The target was a UbiD family decarboxylase from Bacillales, with this sequence: MTSISEAKKAIYALKDKTKFERLIYSAAIFTELLAEHQIKPIIVGGLAVEIYSQSGYTTQDSDFVMDGYEIADEILKDLDFHKVGKDWIHTTIGISIEIPSNFLTGDYNKVTELPLEGNKKVYVIGIEDIILDRLRSAVHWKSGEDREWGYRLLLIYYEDIDLEYIETSFQHPSEKDEFKEWVAEVTLEKSKIK

The starting binder was this nanobody: QVQLQESGGGLVQAGGSLRLSCAASGSIIIIMRMGWYRQAPGKQRELVAAIRLSKKTDYANSVKGRFTISRDNAANTVYLQMNSLKPEDTAVYYCNVELASFDAGPSDYWGQGTQVTVSS

A model of the two together, with the target as the first chain:
Amino acid sequence: MTSISEAKKAIYALKDKTKFERLIYSAAIFTELLAEHQIKPIIVGGLAVEIYSQSGYTTQDSDFVMDGYEIADEILKDLDFHKVGKDWIHTTIGISIEIPSNFLTGDYNKVTELPLEGNKKVYVIGIEDIILDRLRSAVHWKSGEDREWGYRLLLIYYEDIDLEYIETSFQHPSEKDEFKEWVAEVTLEKSKIK
Amino acid sequence: QVQLQESGGGLVQAGGSLRLSCAASGSIIIIMRMGWYRQAPGKQRELVAAIRLSKKTDYANSVKGRFTISRDNAANTVYLQMNSLKPEDTAVYYCNVELASFDAGPSDYWGQGTQVTVSS
Repeated sequence: MTSISEAKKAIYALKDKTKFERLIYSAAIFTELLAEHQIKPIIVGGLAVEIYSQSGYTTQDSDFVMDGYEIADEILKDLDFHKVGKDWIHTTIGISIEIPSNFLTGDYNKVTELPLEGNKKVYVIGIEDIILDRLRSAVHWKSGEDREWGYRLLLIYYEDIDLEYIETSFQHPSEKDEFKEWVAEVTLEKSKIK
Repeated sequence: QVQLQESGGGLVQAGGSLRLSCAASGSIIIIMRMGWYRQAPGKQRELVAAIRLSKKTDYANSVKGRFTISRDNAANTVYLQMNSLKPEDTAVYYCNVELASFDAGPSDYWGQGTQVTVSS
């Protein structure tokens, strides 16, 4: 059980860490405090891409889906985050947090519990669901960057993902068409290795 | 860097059971595949069982129905429950993990091995 005073000290100790470490361990401290309220914040968005790409992708912000927005607001303010619009900003450690939704778009059973040093942990959107998220951005917002990273995640994890789940989760025919193109390219790329 | 600690090996009579475990430690890591290989004297190292991040499993035919692999992603730990052991299961069992990486450098890590000896 971590007190708010101990958590605040742990937050400030992150100022000399890498950006990725500051994002991950600030998320871990936030997660630990929310566990006392039986709330599990789930990392989504760019930070999830950065985690699954093992620092290949970089982001400036942590996005969470979680219930208990008001409890999160109190905790973040107690940790010296300052609310600016929909963001909570910690100027000393240079981290911005957003809670864009109270529901996961995806399967809660696929959420990954990522263990960290010091018996800390974070919860991350499942690999299939972050691929679907990037696919939808690529198709519906025509984001070239999200297309690139959605494809790269598919390539890295291809042998370990639930393809049937992805293929039964499309909401539009254009998502299906784009994903088929990604699978064809993954298959070609893997044949070049062997 | 990832470090692996195997445990649970030993001597057992045929028909007995053992449970192997392997805990992976390191900085912020995603382990795509965890598994066990074994090597008997004079033979090549062979796959015994593997389990993916998705919990999908792969077993050598010689162990199907007798061995069960599982992983605890919260502890970065893989387990091999070995039932109905036979003398031919005698080998050094090595933990193996494969990380998610397109980057240069090693993506596979191996434990130092634990001896399993099955007596008649």

The site consisted of helices, a strand and nearby loops. Numbering each chain sequentially, the binder's CDR1 placed Ile28 against target Phe20, Ile24 and Leu116, and Ile30 against target Ile51, Tyr52, Gln54 and Tyr157. CDR2 reached the target's acidic Glu159 and Asp160, while CDR3 met its Ile156 and Tyr157. All structures and binding effects here were computed, not measured. Each design was compared with the best so far, called the reference, initially the starting nanobody.

I28D/K56Y was expected to reduce affinity sharply. Binder Ile28 had rested on a hydrophobic patch, whereas Lys56 in CDR2 only grazed target Ile161 and Asp162. The design could not be placed reliably. Burying aspartate's charge was plausibly costly, though the two swaps were not separated.

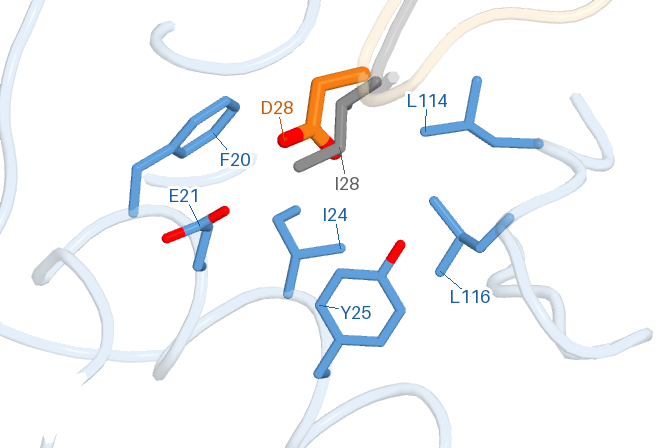
I28D is overlaid on the reference pose, with the old side chain gray, the new one orange, and target residues, including Phe20, Ile24 and Leu116, blue. These views use one predicted model apiece and draw its polar contacts as dashes; only those that persist from model to model count as bonds in the text.

G26R/S54K/A100T was predicted to be deleterious. Binder Gly26 in CDR1 and Ser54 in CDR2 had brushed target Glu117 and Asp160, respectively, and Ala100 in CDR3 had leaned on target Tyr157. Despite adding positive charges near acids, the design had no dependable pose, leaving the cause open.

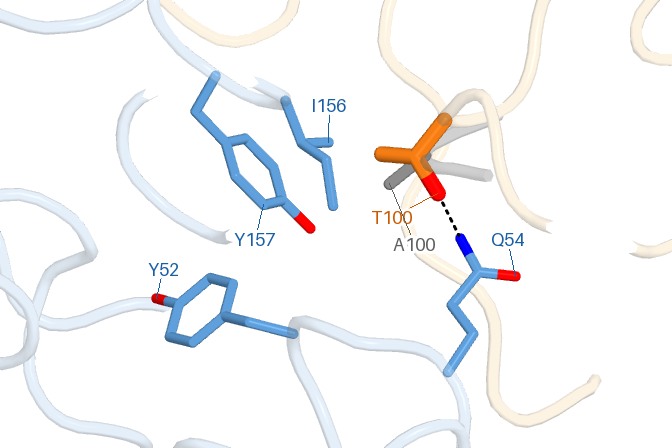
A100T is shown with target Tyr52, Gln54, Ile156 and Tyr157.

The CDR2 design R52T/L53Y/K56R was expected to be a much weaker binder. Binder Arg52 had formed a salt bridge with target Asp160 and a hydrogen bond to the target's Glu159 backbone, while Leu53 and Lys56 made only glancing contact. The new pose was uncertain, but short, uncharged threonine could not supply that bridge, a likely loss.

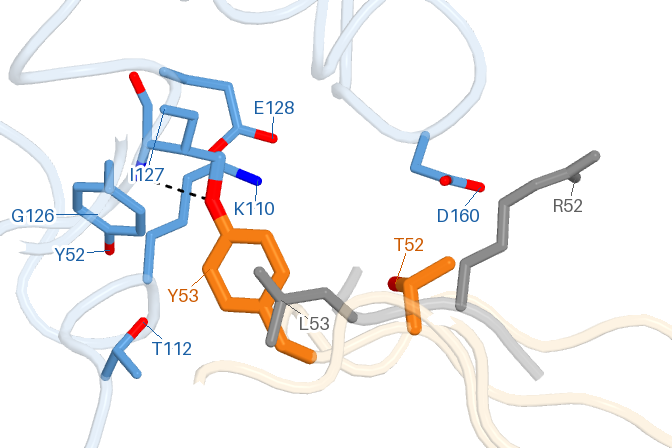
L53Y and R52T appear with target Tyr52, Thr112, Glu128 and Asp160.

M32H/A100L was predicted to be strongly deleterious. Binder Met32 in CDR1 had lain against target Ile156, Tyr157 and Asp160, sharing the tyrosine with binder Ala100. No trustworthy pose emerged. A polar histidine and a bulkier leucine may have fitted poorly around that ring.

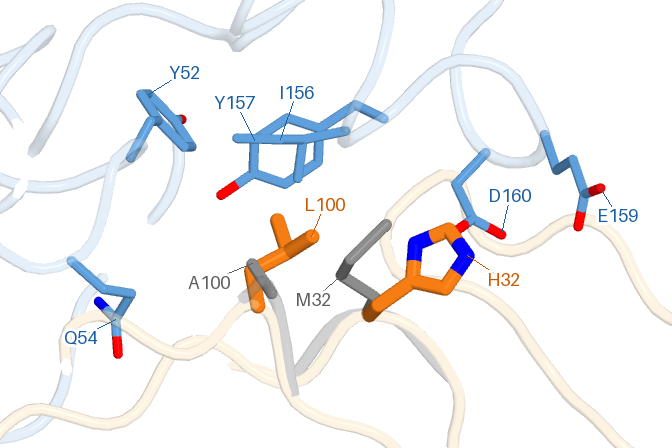
A100L and M32H are overlaid on the reference pose beside target Ile156, Tyr157 and Asp160.

With S27K/I29R/I30Y in CDR1, affinity was expected to fall steeply. Binder Ser27 and Ile29 had been peripheral, but Ile30 had nestled among target side chains, its backbone hydrogen-bonded to target Gln54. Tyrosine may have been too large there, although the design's placement was too uncertain to tell.

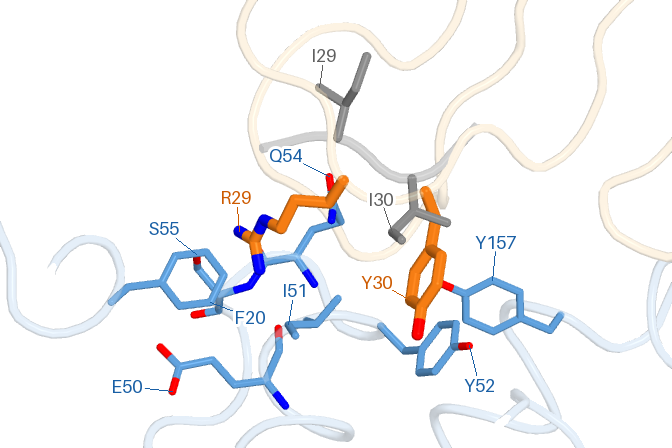
I30Y and I29R are overlaid on the reference pose near target Ile51, Tyr52, Gln54 and Tyr157.

I30V/S54L was also expected to be a far weaker binder. Valine removed a carbon from the well-packed binder Ile30, and leucine put a greasy group where binder Ser54 had approached target Asp160. Either could have hurt, and no reliable pose was available to suggest which.

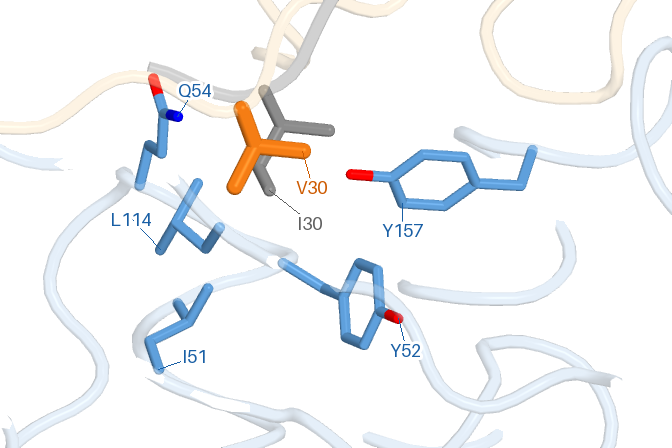
I30V is drawn with target Ile51, Tyr52, Gln54 and Tyr157.

S27R/I28L/L53R was predicted to be neutral. Replacing marginal contacts, binder Arg27 formed salt bridges with target Glu21 and Glu117, and binder Arg53 with target Glu128. Binder Leu28 kept the hydrophobic patch and added a backbone hydrogen bond to target Pro115. However, binder Ile30 lost its packing against target Gln54 and Tyr157. Gains and losses may have cancelled, and the starting nanobody remained the reference.

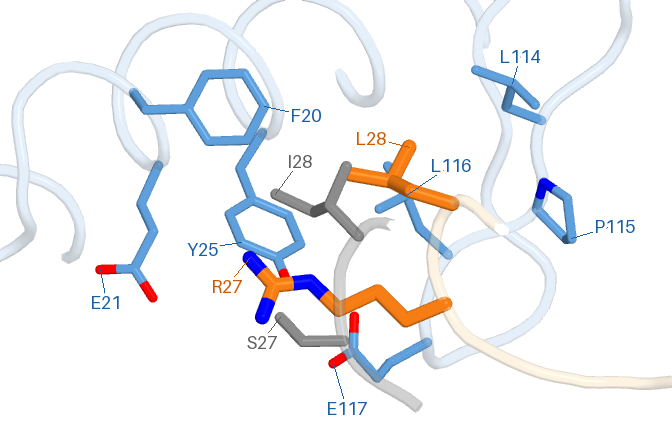
I28L and S27R appear with target Phe20, Glu21, Pro115, Leu116 and Glu117.

I29L/M32L/F102Y was expected to enhance affinity greatly. Binder position 29 still only skimmed target Gln54 and Leu114. Binder Leu32 kept just Tyr157 of methionine's target partners, and the ring at 102 in CDR3 moved from target Ile156 to Gly56. Leucine's lower flexibility or tyrosine's hydroxyl might have helped, but the contacts did not explain the gain. All three swaps were carried forward as the new reference.

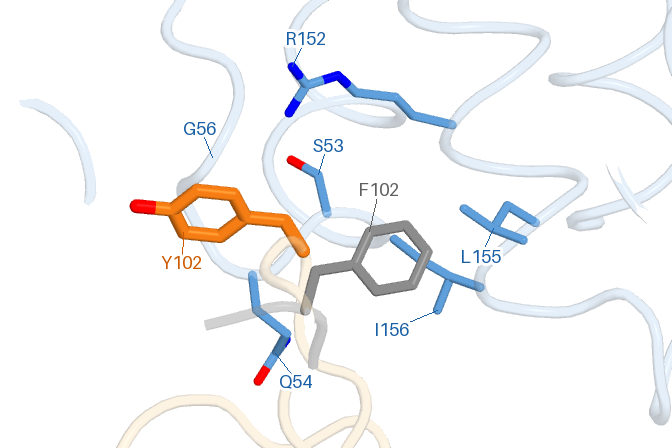
F102Y is shown with target Ser53, Gly56, Arg152 and Ile156.

G26Q/R52S was predicted to be highly deleterious. In the new reference, binder Arg52 formed salt bridges with both Glu159 and Asp160 of the target, while binder Gly26 hardly made contact. The design lacked a convincing pose, again suggesting that the acidic loop needed arginine's charge and reach.

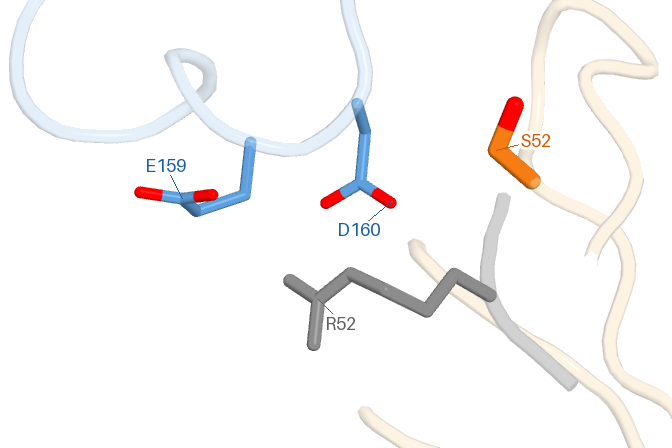
R52S is drawn beside target Glu159 and Asp160.

In CDR3, A100T/Y102F/A104V was expected to reduce affinity greatly. Binder Thr100 added target Ile156 to its contacts, binder Phe102 spread beyond target Gly56 to Ser53, Trp149, Arg152 and Ile156, and position 104 still made no lasting contact. Meanwhile, binder Leu53 lost a backbone hydrogen bond to target Asp160. The broader CDR3 packing may have come at CDR2's expense.

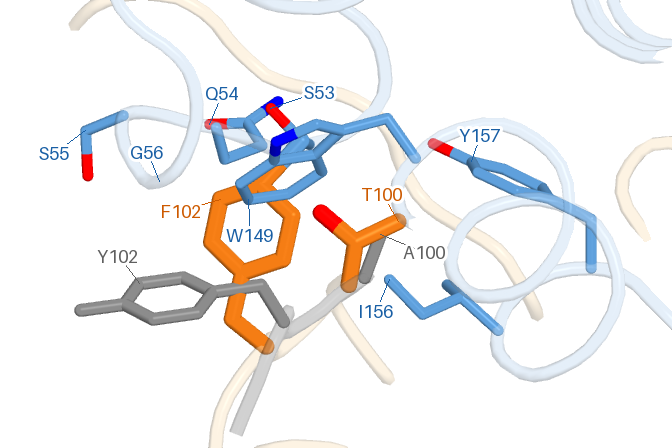
Y102F and A100T appear with target Gly56, Trp149, Ile156 and Tyr157.

L29I/L32E/S54T gave a design expected to be a much weaker binder. Binder Leu32 had rested on target Tyr157 and binder Ser54 on target Asp160, while the swap at 29 restored a peripheral isoleucine. No pose could be trusted, but glutamate was the likeliest culprit, replacing hydrophobic packing with a negative charge near an acidic loop.

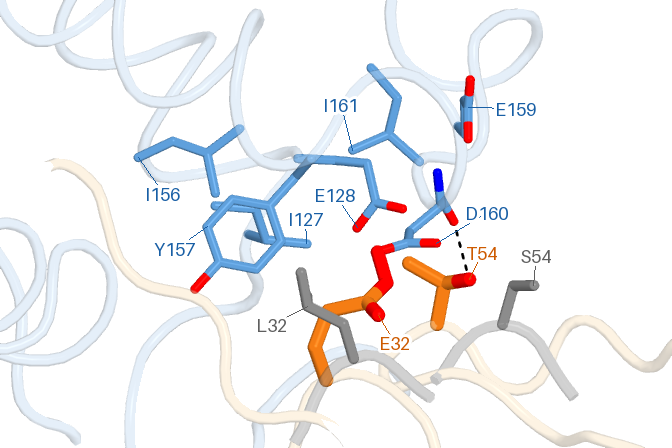
L32E and S54T are shown with target Tyr157, Glu159 and Asp160.

I30T/L32I/L53A was predicted to be severely deleterious. Binder Thr30 hydrogen-bonded to target Ile51 and Gln54, but kept only Tyr52 of isoleucine's packing partners. Binder Ile32 still met target Tyr157, whereas Ala53 gave up leucine's hold on target Tyr157 and Asp160. The new hydrogen bonds apparently did not repay the lost packing.

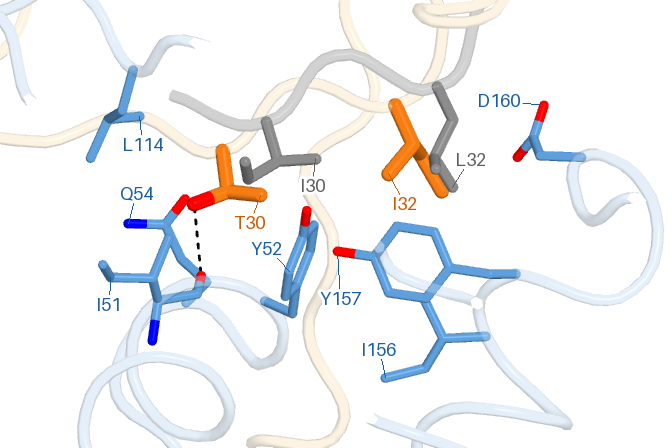
I30T and L32I are drawn with target Ile51, Tyr52, Gln54 and Tyr157.

I28W/Y102M was expected to leave affinity about unchanged. Binder Trp28 kept target Phe20 and Ile24 and reached Glu21 and Tyr25, suggesting that this patch had room for a large hydrophobe. Binder Met102 traded target Gly56 for Ser53, Trp149, Arg152 and Ile156. One swap could have offset the other, and neither was kept.

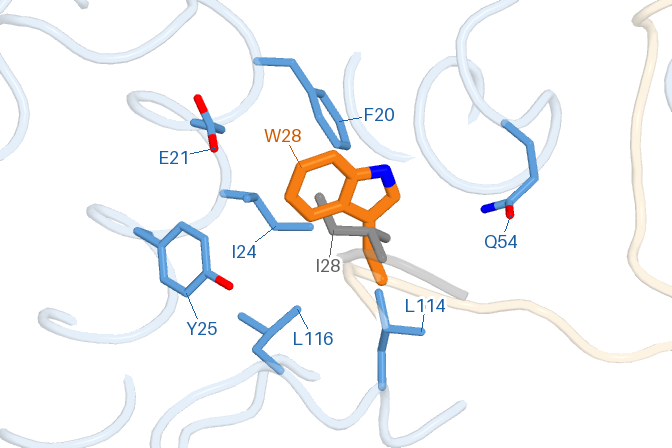
I28W appears with target Phe20, Glu21, Ile24 and Tyr25.

I30V/S101F was expected to reduce affinity. Binder Val30 retained target Gln54 and Tyr157 but lost Ile51 and Tyr52. Position 101 in CDR3 merely exchanged a faint contact with target Ile156 for one with Gln54. Valine was probably too short to fill isoleucine's place.

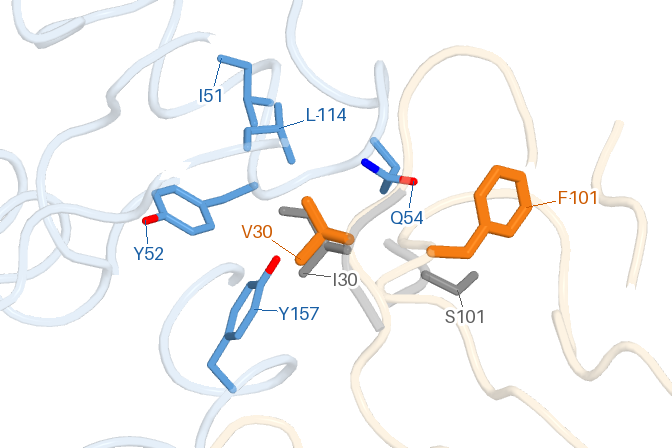
I30V and S101F are shown with target Ile51, Tyr52, Gln54 and Tyr157.

L29M/L53F was predicted to be beneficial. Binder Met29 stayed peripheral. Binder Phe53 exchanged target Tyr157 for Thr112 while keeping its packing and backbone hydrogen bond with target Asp160. Nearby, binder Ser54 gained a hydrogen bond to that aspartate, and binder Lys56 one to the target's Glu159 backbone. The aromatic ring may have seated CDR2 better, though it was not tested alone. Both swaps entered the reference.

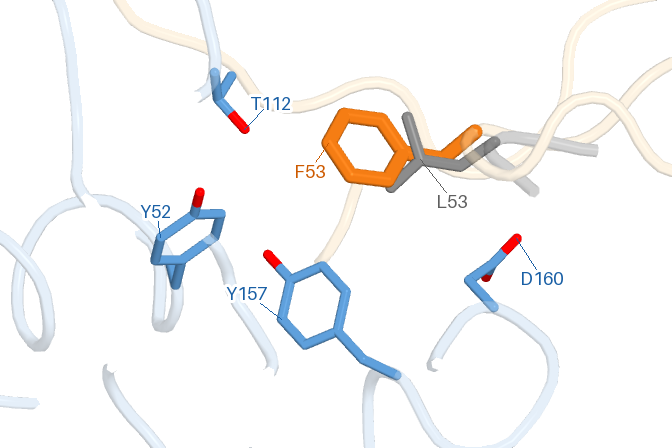
L53F is drawn with target Tyr52, Thr112, Tyr157 and Asp160.

The A100P/S101N design was expected to be a weaker binder. Binder Pro100 lay against target Gln54 instead of Tyr157, and binder Asn101 lost serine's light touch on target Ile156. Despite some new contacts elsewhere, binder Phe53 stopped packing against target Asp160. Proline's constrained backbone may have reshaped CDR3.

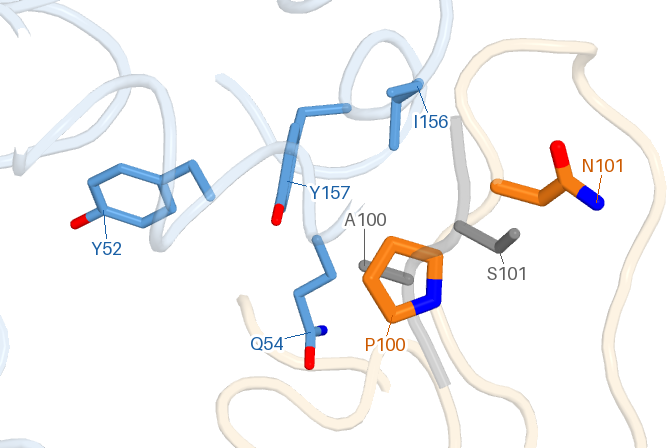
A100P and S101N appear with target Gln54, Ile156 and Tyr157.

A100P/D103L was likewise predicted to be deleterious. Binder Pro100 again left target Tyr157 for Gln54, while position 103 in CDR3 had no stable contact before or after. The repeated shift pointed toward proline, without ruling out a cost from losing the aspartate.

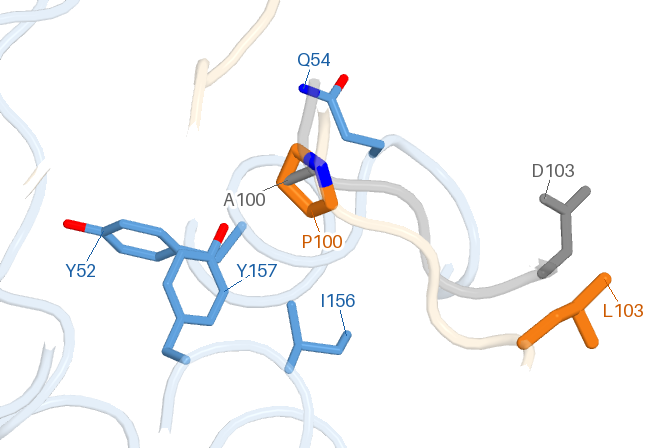
A100P and D103L are shown with target Tyr52, Gln54 and Tyr157.

The best design overall carried I29M/M32L/L53F/F102Y and was expected to be a much stronger binder than the start, with a confidently modelled interface. Its sequence was: QVQLQESGGGLVQAGGSLRLSCAASGSIMIILRMGWYRQAPGKQRELVAAIRFSKKTDYANSVKGRFTISRDNAANTVYLQMNSLKPEDTAVYYCNVELASYDAGPSDYWGQGTQVTVSS

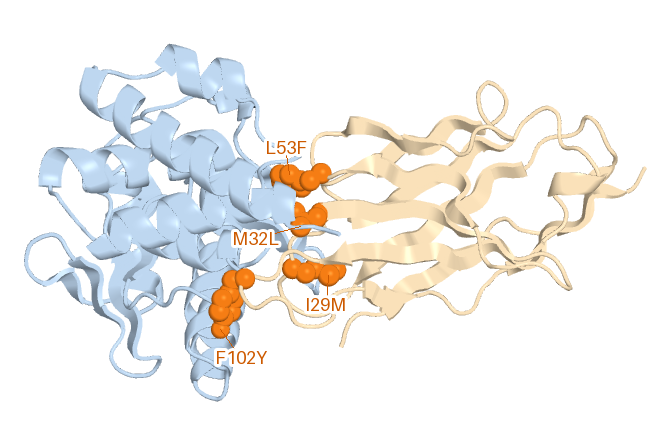
The whole final complex is shown with the target pale blue, the binder pale orange, and side chains that differ from the start as orange spheres.

The predictions favored a hydrophobic CDR1 and a CDR2 that complemented the acidic loop, although swaps always came in groups, so individual roles were inferred. In CDR1, that meant isoleucine at 30 against target Ile51, Tyr52 and Tyr157, and leucine at 32 on that last tyrosine. Binder position 28 suited a hydrophobe facing target Phe20 and Ile24, with leucine and tryptophan apparently tolerated in place of isoleucine. In CDR2, they favored Arg52 for its salt bridge to target Asp160, Phe53 for packing, and Ser54 and Lys56 for hydrogen bonds to the same loop. In CDR3, they favored a small alanine at 100 against target Tyr157, with tyrosine at 102 beside target Ser55 and Gly56.

The predictions argued against acids at binder positions 28 and 32, smaller or aromatic residues at 30, removing arginine from 52, and larger residues or proline at 100. Extra contacts alone did not ensure better predicted binding, particularly when existing ones were given up.